The target is the L,D-transpeptidase of Schlegelella koreensis.

Target sequence: MLASTYAPDARPAPATASIGRTIGAAPAARPAEAPRRSPRVADFGQEPLSDDARAIASWVVDAADNRGLPFAIVDKVNARVAVFNPDGRIAASTPALLGLARGDDSVPGIGERKISDIKPHERTTPAGRFVAEIGVNANGEDILWVDYDAAVSMHRVRNGNKAERRLQRLATATVADNRISYGCINLPVAFYEQYIKRLFEARGGIVYVLPETRPVLAQFGAYRVASATP

Starting minibinder: MRERFKFDSAARRALFRNPRSFARELIEIAEENPGVPVRDLFEVSDSLLRLLEQGLKALSKRSKGDAVKTLARLLLQFFDRV

Predicted starting complex, target first:
């Protein structure tokens, strides 16, 4: 007799039937009335992650949404990037520079527009799940391509326009100061080389850019991960 | 008329992974279709079309290797965002 608390059904394997007690219907199905699996759990170490970044990283690890690849969470609200090993242990996090404009979408066709024609209000870093690969830029430097349609990448911060003060902005704790780019995600040089290049160069990875105008779980079709037993 | 070459996401991945190999493919499309205007070979924005016309013009003035290098550089510069 099966207890309904186990989702009614029941069935031992054939061996259980030979043990004799199993009457009936279907328990072979569920050894089962036990939980199917423990949640996989992300490990955040001592890194300062927002609740939204923690929620998405936890979902990524539990769902294996990263497909065994390294992954990064771009937290636009807090202008931070967190990088994770394939198994869900955080490698590091850092402040980042983001697109000048707040918003979660790229204007259609923006990736084929001359950079000089991209207006300030169009310079968003789009939200989404991106399959990212290391490529090369015009200067022969490696960069991580994120949104190929919008021509958005993740790369080392550059000092080419001194009036924009990008190195200084990146060094401050001020979140609002970190909006300056045409949409690309700029990282400190050492952070990019130690964590992005090293982790992503072999097989690429997944970049999750969190929305700032929409709920984060809805953006990815994610769920909140239940508490694991200690 | 045959479909034009589309600069979709797969094409952009190919460009960024191996710019010279990609540029060579575009040059070969043009070589295989002599006399066909560039706008009839590639489905791209006006800005990118002008860049392709510039890069493919190098074929008449340079070795194929130099033209490949020039076109690859122009394409990477076009897509370079900061």
């Amino acid at each position: 007799m099966l207890a309904s608390t186990y989702a009614p059904d029941a069935r031992p394997a054939p061996a259980t039937a030979s043990i004799g007690r199993t009457i009936g219907a279907a328990p072979a199905a569920r050894p089962a009335e036990a939980p199917r699996r423990s949640p996989r759990v992300a490990d955040f170490g001592q890194e300062p992650l927002s609740d939204d970044a923690r929620a998405i990283a936890s979902w990524v690890v539990d769902a294996a949404d990263n497909r065994g690849l390294p992954f990064a969470i771009v937290d636009k609200v807090n202008a931070r990037v967190a990088v994770f090993n394939p198994d869900g242990r955080i490698a590091a996090s850092t402040p980042a520079l983001l697109g000048l404009a707040r918003g979660d979408d790229s204007v259609p066709g923006i990736g084929e527009r001359k950079i000089s024609d991209i207006k300030p209000h169009e310079r968003t870093t789009p939200a989404g799940r991106f399959v990212a690969e290391i490529g090369v830029n015009a200067n022969g430097e490696d960069i991580l391509w994120v949104d190929y349609d919008a021509a958005v990448s993740m790369h080392r911060v550059r000092n080419g326009n001194k009036a924009e003060r990008r190195l200084q902005r990146l060094a401050t704790a001020t979140v609002a100061d970190n909006r300056i780019s045409y949409g690309c995600i700029n990282l400190p040089v050492a952070f990019y080389e130690q964590y992005i290049k090293r982790l992503f160069e072999a097989r690429g990875g997944i970049v999750y850019v969190l929305p700032e105008t929409r709920p984060v779980l809805a953006q990815f079709g994610a769920y909140r991960v239940a508490s694991a037993t200690p | 008329m045959r479909e034009r070459f589309k600069f979709d996401s797969a094409a952009r991945r190919a460009l960024f992974r191996n710019p010279r190999s990609f540029a060579r493919e575009l040059i070969e499309i043009a070589e295989e279709n002599p006399g066909v205007p560039v706008r009839d070979l590639f489905e791209v924005s006006d800005s990118l079309l002008r860049l392709l016309e510039q890069g493919l013009k190098a074929l008449s003035k340079r070795s194929k290797g130099d033209a490949v290098k020039t076109l690859a550089r122009l394409l990477l510069q076009f897509f370079d965002r900061v």

All structures and binding effects here are computational predictions, not experimental measurements.

## Mutant 1: R24E

Does R24E reduce binding to the target? No, it is predicted to increase it. Position 24 lies in the binder's second helix, and neither arginine nor glutamate keeps in touch with the target, so contacts do not explain the gain. The charge reversal may act through long-range electrostatics or the binder's own fold. R24E is carried forward.

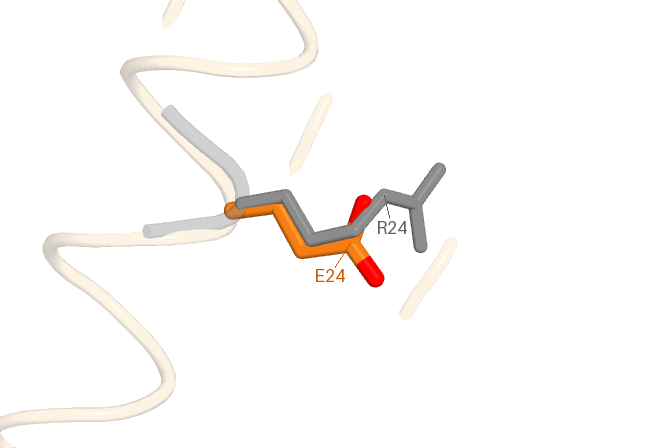
R24E, with the old side chain in gray and the new one in orange; target residues are blue in close-ups, but none is near enough to appear here. In every panel, a dashed line is a polar contact in that particular model; a bond that most other predictions lack is treated as absent in the text.

## Mutant 2: Q77D

True or false: relative to the best design so far, Q77D would favor binding. False; it is predicted to disfavor it. Both side chains, in the binder's fourth helix, rest against the target's A138, while binder R81 loses its contact with target C184. Aspartate is shorter, charged and less suited to a helix, which may make it a poorer neighbor for a small nonpolar residue. Q77 stays.

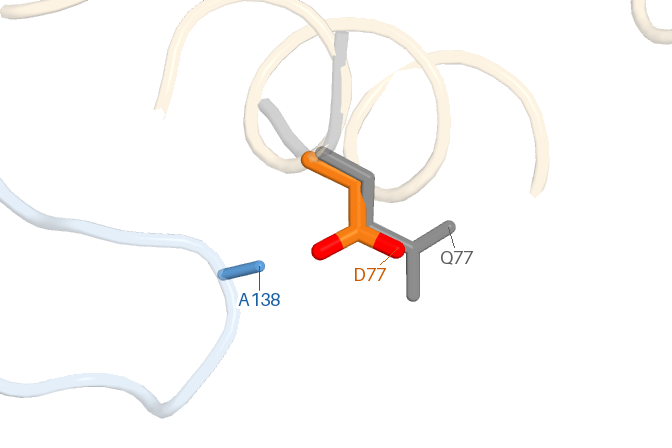
Q77D beside target A138.

## Mutant 3: F16L

Is F16L a neutral change as far as binding goes? No, it is predicted to be highly detrimental. F16, in the first helix, lies against the target's aromatic W145 and Y148. Leucine still reaches both, but its smaller, branched side chain probably cannot match the broad face of a ring. Nearby, binder R12 trades its hydrogen bond to the backbone of target D149 for simple contact. F16 is retained.

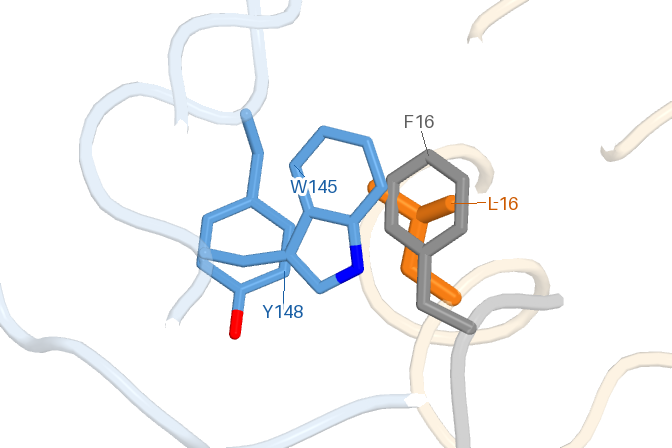
F16L with target W145 and Y148.

## Mutant 4: R13A and S45N

Would R13A together with S45N be a step backward for this binder? Yes, predicted binding worsens greatly. R13, in the first helix, forms a salt bridge with target E133 and hydrogen bonds with Y148 and the backbone of V131. S45, in a binder loop, is hydrogen-bonded to target E112.

The mutant cannot be placed reliably on the target, so its contacts are unknown. Alanine cannot supply arginine's polar interactions, and asparagine may crowd the serine's site, but the blame cannot be divided between them. Neither is kept.

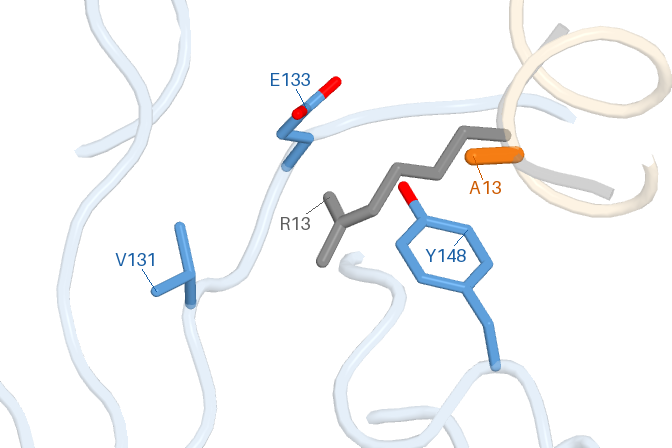
R13A with target V131, E133 and Y148.

## Mutant 5: S45D

Would dropping S45D from the panel mean missing a better binder? No, its predicted binding declines sharply. The small, neutral S45 fits against target E112, with hydrogen bonds involving both side chains and both backbones. Aspartate loses these and puts a negative charge beside the glutamate, so repulsion is a likely cause.

The surroundings shift too: binder S47 leaves target K114, and R13 loses its bond to the V131 backbone. A new salt bridge from binder R12 to target D149, replacing a backbone hydrogen bond, does not make up the loss. S45 stays.

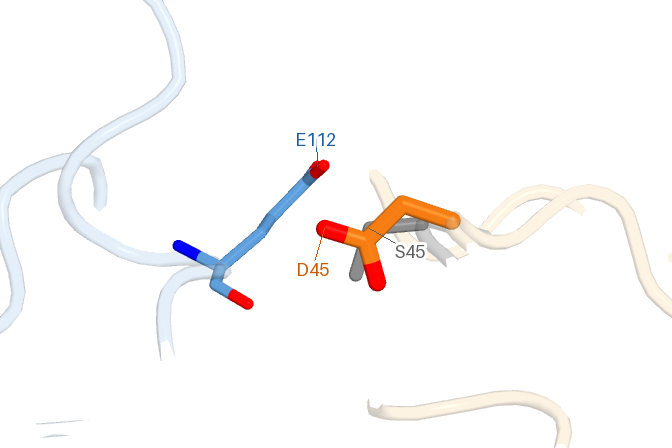
S45D next to target E112.

## Mutant 6: R17N

Compare the R17N mutant with the best design so far: which is predicted to bind more tightly? The best design so far. R17, in the first helix, joins R13 in pairing with the target's E133. Asparagine still offers E133 a hydrogen bond, but without a positive charge, which probably weakens the attraction. Binder R13 also lets go of the target's V131 backbone, and R81 of C184. R17 remains.

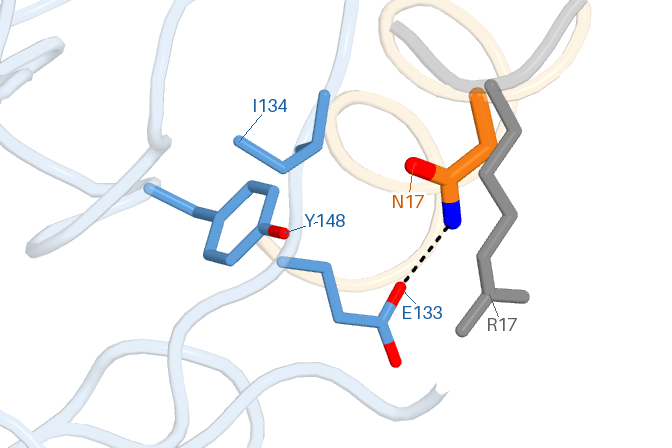
R17N with target E133, I134 and Y148.

## Mutant 7: D80Q

Does D80Q reduce binding to the target? Yes, according to the prediction. D80, in the binder's C-terminal tail, forms a salt bridge with target R158. Neutral glutamine instead hydrogen-bonds to the backbone of target A138, apparently a poor exchange. Binder V82 also loses touch with R158, and L48 with E112, suggesting that the charge pair helps seat more than one residue. D80 is retained.

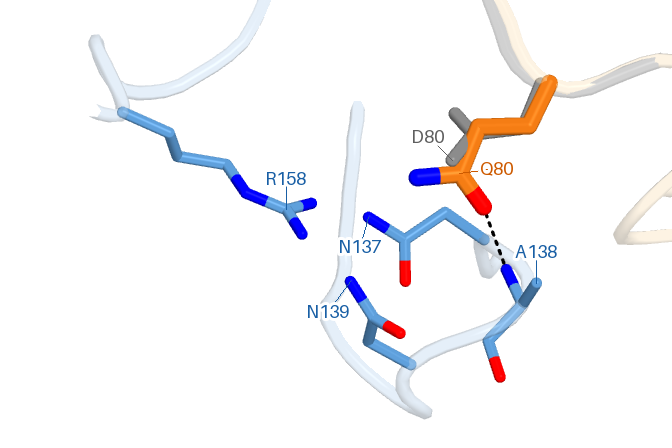
D80Q among target N137, A138, N139 and R158.

## Mutant 8: R50E and L51V

True or false: relative to the best design so far, R50E with L51V would favor binding. True, in the computed comparison. Both positions are in the third helix. R50 holds a positive charge near the target's positive K114, whereas glutamate only grazes that lysine. Neither leucine nor valine at 51 makes lasting contact with the target.

Relief of repulsion is a plausible explanation, though the pairing prevents crediting either substitution alone. The gain comes even though binder R81 loses contact with target C184, so that contact seems dispensable. Both substitutions join R24E in the best design so far.

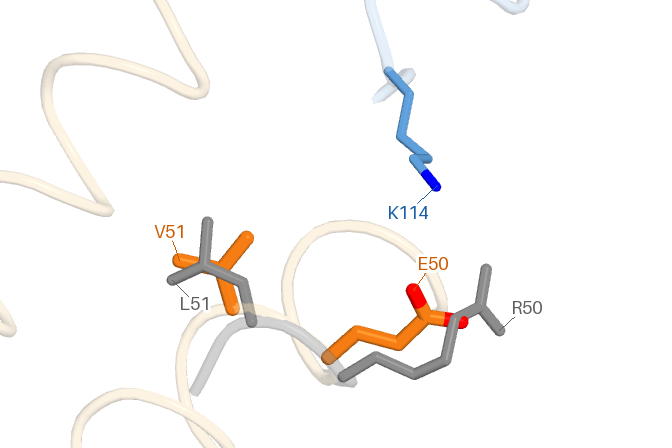
R50E and L51V, with target K114.

## Mutant 9: V82P

Is V82P a neutral change as far as binding goes? Yes, it is predicted to be about neutral. The binder's last residue, V82, nestles against target R158 and Y182 and makes a backbone-to-backbone hydrogen bond with Y182. Proline preserves both interactions with Y182 and touches I115 in place of R158. Either compact nonpolar side chain seems to serve here. With no clear gain, V82 stays.

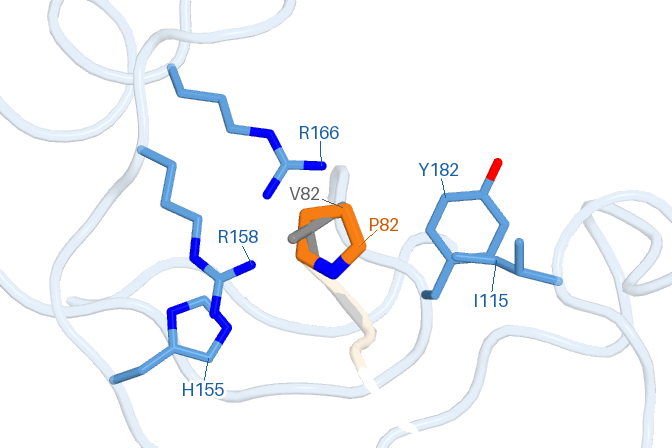
V82P among target I115, H155, R158, R166 and Y182.

## Mutant 10: L48A

Would L48A be a step backward for this binder? Yes, predicted binding becomes much worse. L48, in the third helix, leans on the target's E112. Alanine is too short to maintain that contact, and binder S45 loses a hydrogen bond to E112 as well. Although glutamate is charged, its stem is nonpolar, and leucine may brace it in position for the serine. L48 is kept.

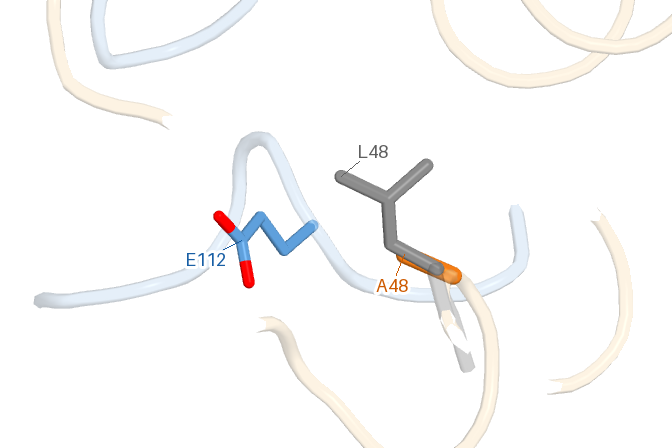
L48A beside target E112.

## Mutant 11: R13L and L48I

Would leaving out the R13L and L48I double mutant mean missing a better binder? No, binding is predicted to decline. Leucine at 13 touches target E133 and Y148 but cannot form arginine's salt bridge or hydrogen bonds. Isoleucine at 48 still meets E112, although binder S45 loses a backbone hydrogen bond to that residue. Binder R12 also comes away from Y148.

The lost polar bonds at 13 are a likely cost, but isoleucine's different branching could contribute too. Neither substitution is carried forward.

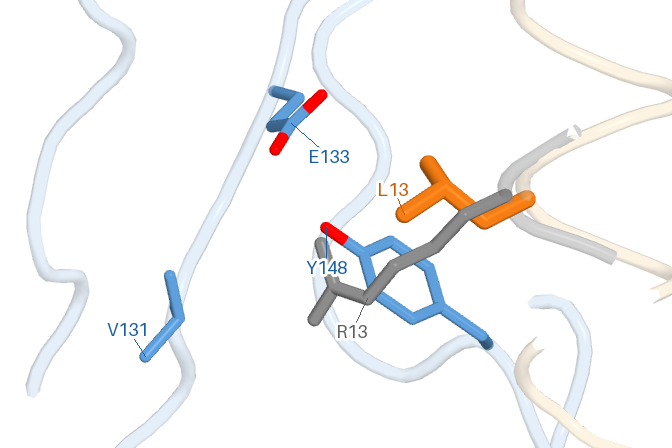
R13L with target V131, E133 and Y148.

## Mutant 12: A10E

Which binds the target more tightly, the A10E mutant or the best design so far? Neither; they look equivalent in the prediction. Position 10 shares the first helix with several interface residues, yet neither alanine nor glutamate engages the target there. Adding negative charge away from the contacts is evidently no general recipe for improvement. A10 stays.

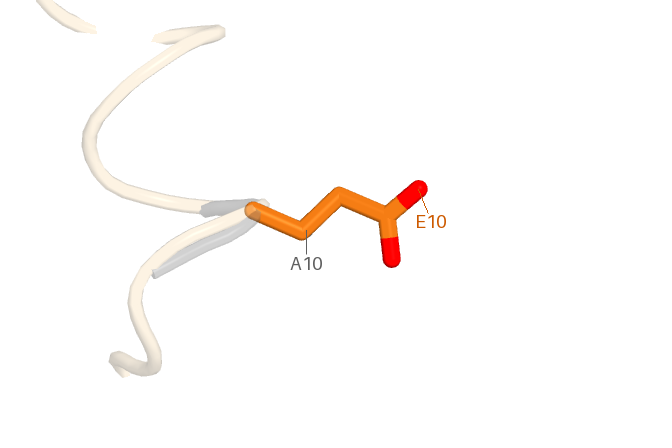
A10E, with no target residue near enough to be drawn.

## Mutant 13: R13H

Does R13H reduce binding to the target? Yes, it is predicted to. Histidine lies against target E133 and Y148 and hydrogen-bonds to E133, but the salt bridge is gone, as are the hydrogen bonds to Y148 and the V131 backbone. Being shorter and mostly uncharged, it probably cannot link these partners as arginine does. This single substitution shows that position 13 matters in its own right, and R13 remains.

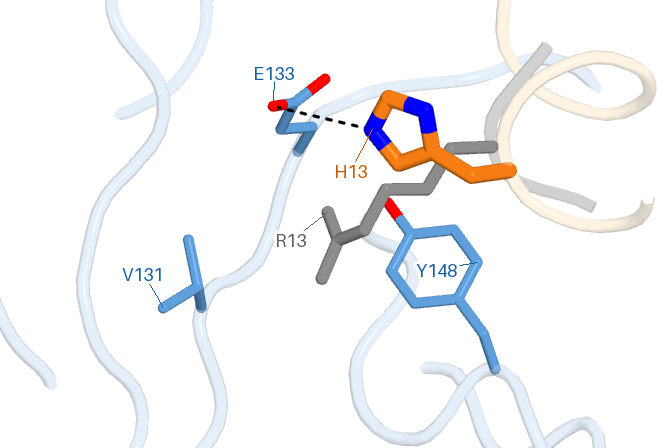
R13H with target V131, E133 and Y148.

## Mutant 14: E50L and L76M

True or false: relative to the best design so far, E50L with L76M would favor binding. False; predicted binding is essentially unaffected. Leucine at 50 gives up glutamate's faint contact with target K114. Methionine at 76, in the fourth helix, covers target N137 and A138 as leucine does. Binder Q77 leaves A138, while D80 gains contact and a hydrogen bond with it.

Unless the two effects cancel, position 76 accepts either nonpolar side chain, and avoiding a positive charge at 50 may matter more than supplying a negative one. Neither substitution is adopted.

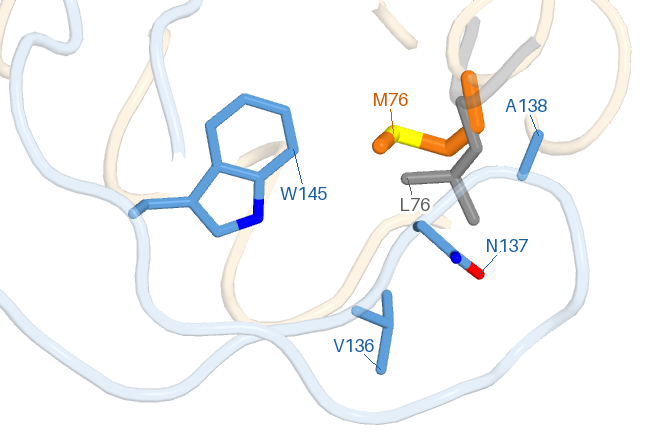
L76M with target V136, N137, A138 and W145.

## Mutant 15: R12N

Is R12N a neutral change as far as binding goes? No, it is predicted to be detrimental. R12, in the first helix, forms a salt bridge with target E112, lies along Y148 and hydrogen-bonds to the backbones of Y148 and D149. Asparagine keeps the Y148 interactions but loses those with E112 and D149, presumably for lack of length and charge. Neighboring R13 also loses its hydrogen bonds to target V131 and Y148. R12 is retained.

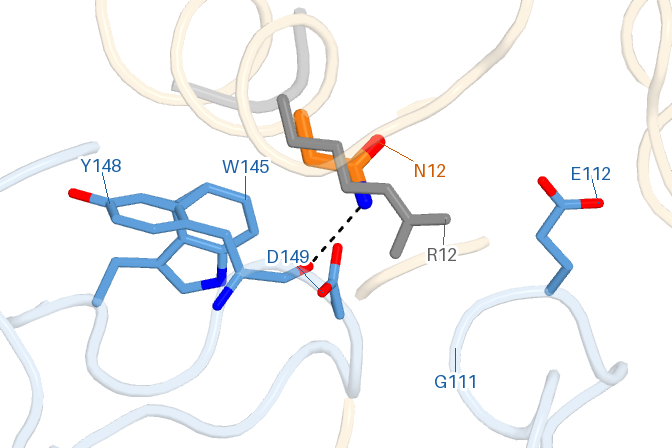
R12N among target G111, E112, W145, Y148 and D149.

## Mutant 16: F16Y and F79A

Would F16Y together with F79A be a step backward for this binder? Yes, a large one in predicted binding. Tyrosine preserves F16's contacts with target W145 and Y148 and its backbone hydrogen bond to V136. F79, in the fourth helix, only brushes target G111, W145 and A151, and alanine still brushes the last two. Binder R12 shifts a hydrogen bond from the target's D149 backbone to that of G111.

These modest changes do not account for so large a loss. The added hydroxyl may fit poorly, or removing the F79 ring may loosen the binder's own packing, and this mutant cannot separate the two. Neither is kept.

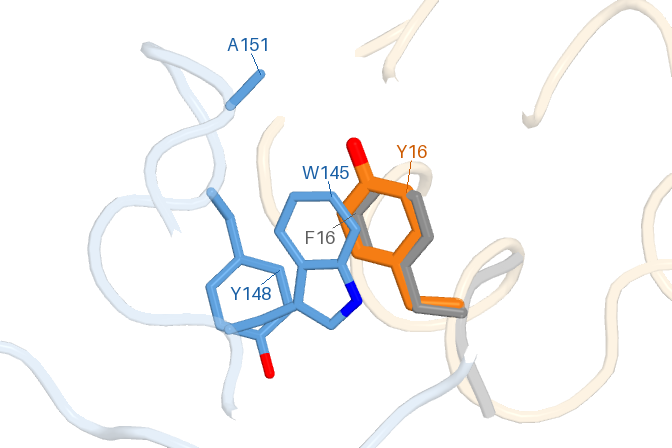
F16Y with target W145, Y148 and A151.

## The final design

The best design overall is mutant 8, which carries R24E, R50E and L51V. It is predicted to bind far better than the starting design, and its interface is modelled with confidence.

Final sequence: MRERFKFDSAARRALFRNPRSFAEELIEIAEENPGVPVRDLFEVSDSLLEVLEQGLKALSKRSKGDAVKTLARLLLQFFDRV

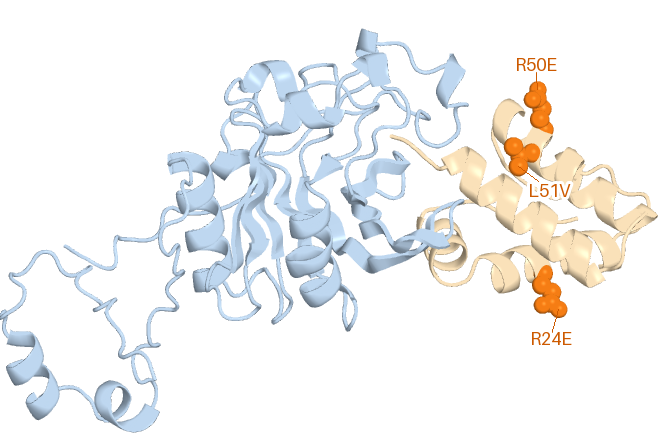
The final complex, with the target in pale blue, the binder in pale orange and the side chains that differ from the start as orange spheres.

## What this target wants

The predictions favor long, positive side chains at binder positions 12, 13 and 17, facing the target's acidic E112 and E133. Between them, phenylalanine at 16 suits W145 and Y148 much better than leucine. Target E112 is also best served by a small, neutral hydrogen-bonding residue at 45 and a bulky nonpolar one at 48, here serine and leucine.

Toward the C-terminus, the predictions favor glutamine over aspartate at 77 and an acidic residue at 80 to pair with target R158. Position 82 accepts valine or proline against target Y182, and 76 appears to accept leucine or methionine. Binder R81 hydrogen-bonds to the backbones of target I110, G111 and R113, but its importance is untested.

The predicted gains come from outside these main contacts, with glutamate at 24 and the pairing of E50 with V51. The changes to avoid are a negative charge at 45, loss of the salt bridges, smaller side chains at 16 or 48, F16Y combined with F79A, and probably a positive charge at 50 near target K114.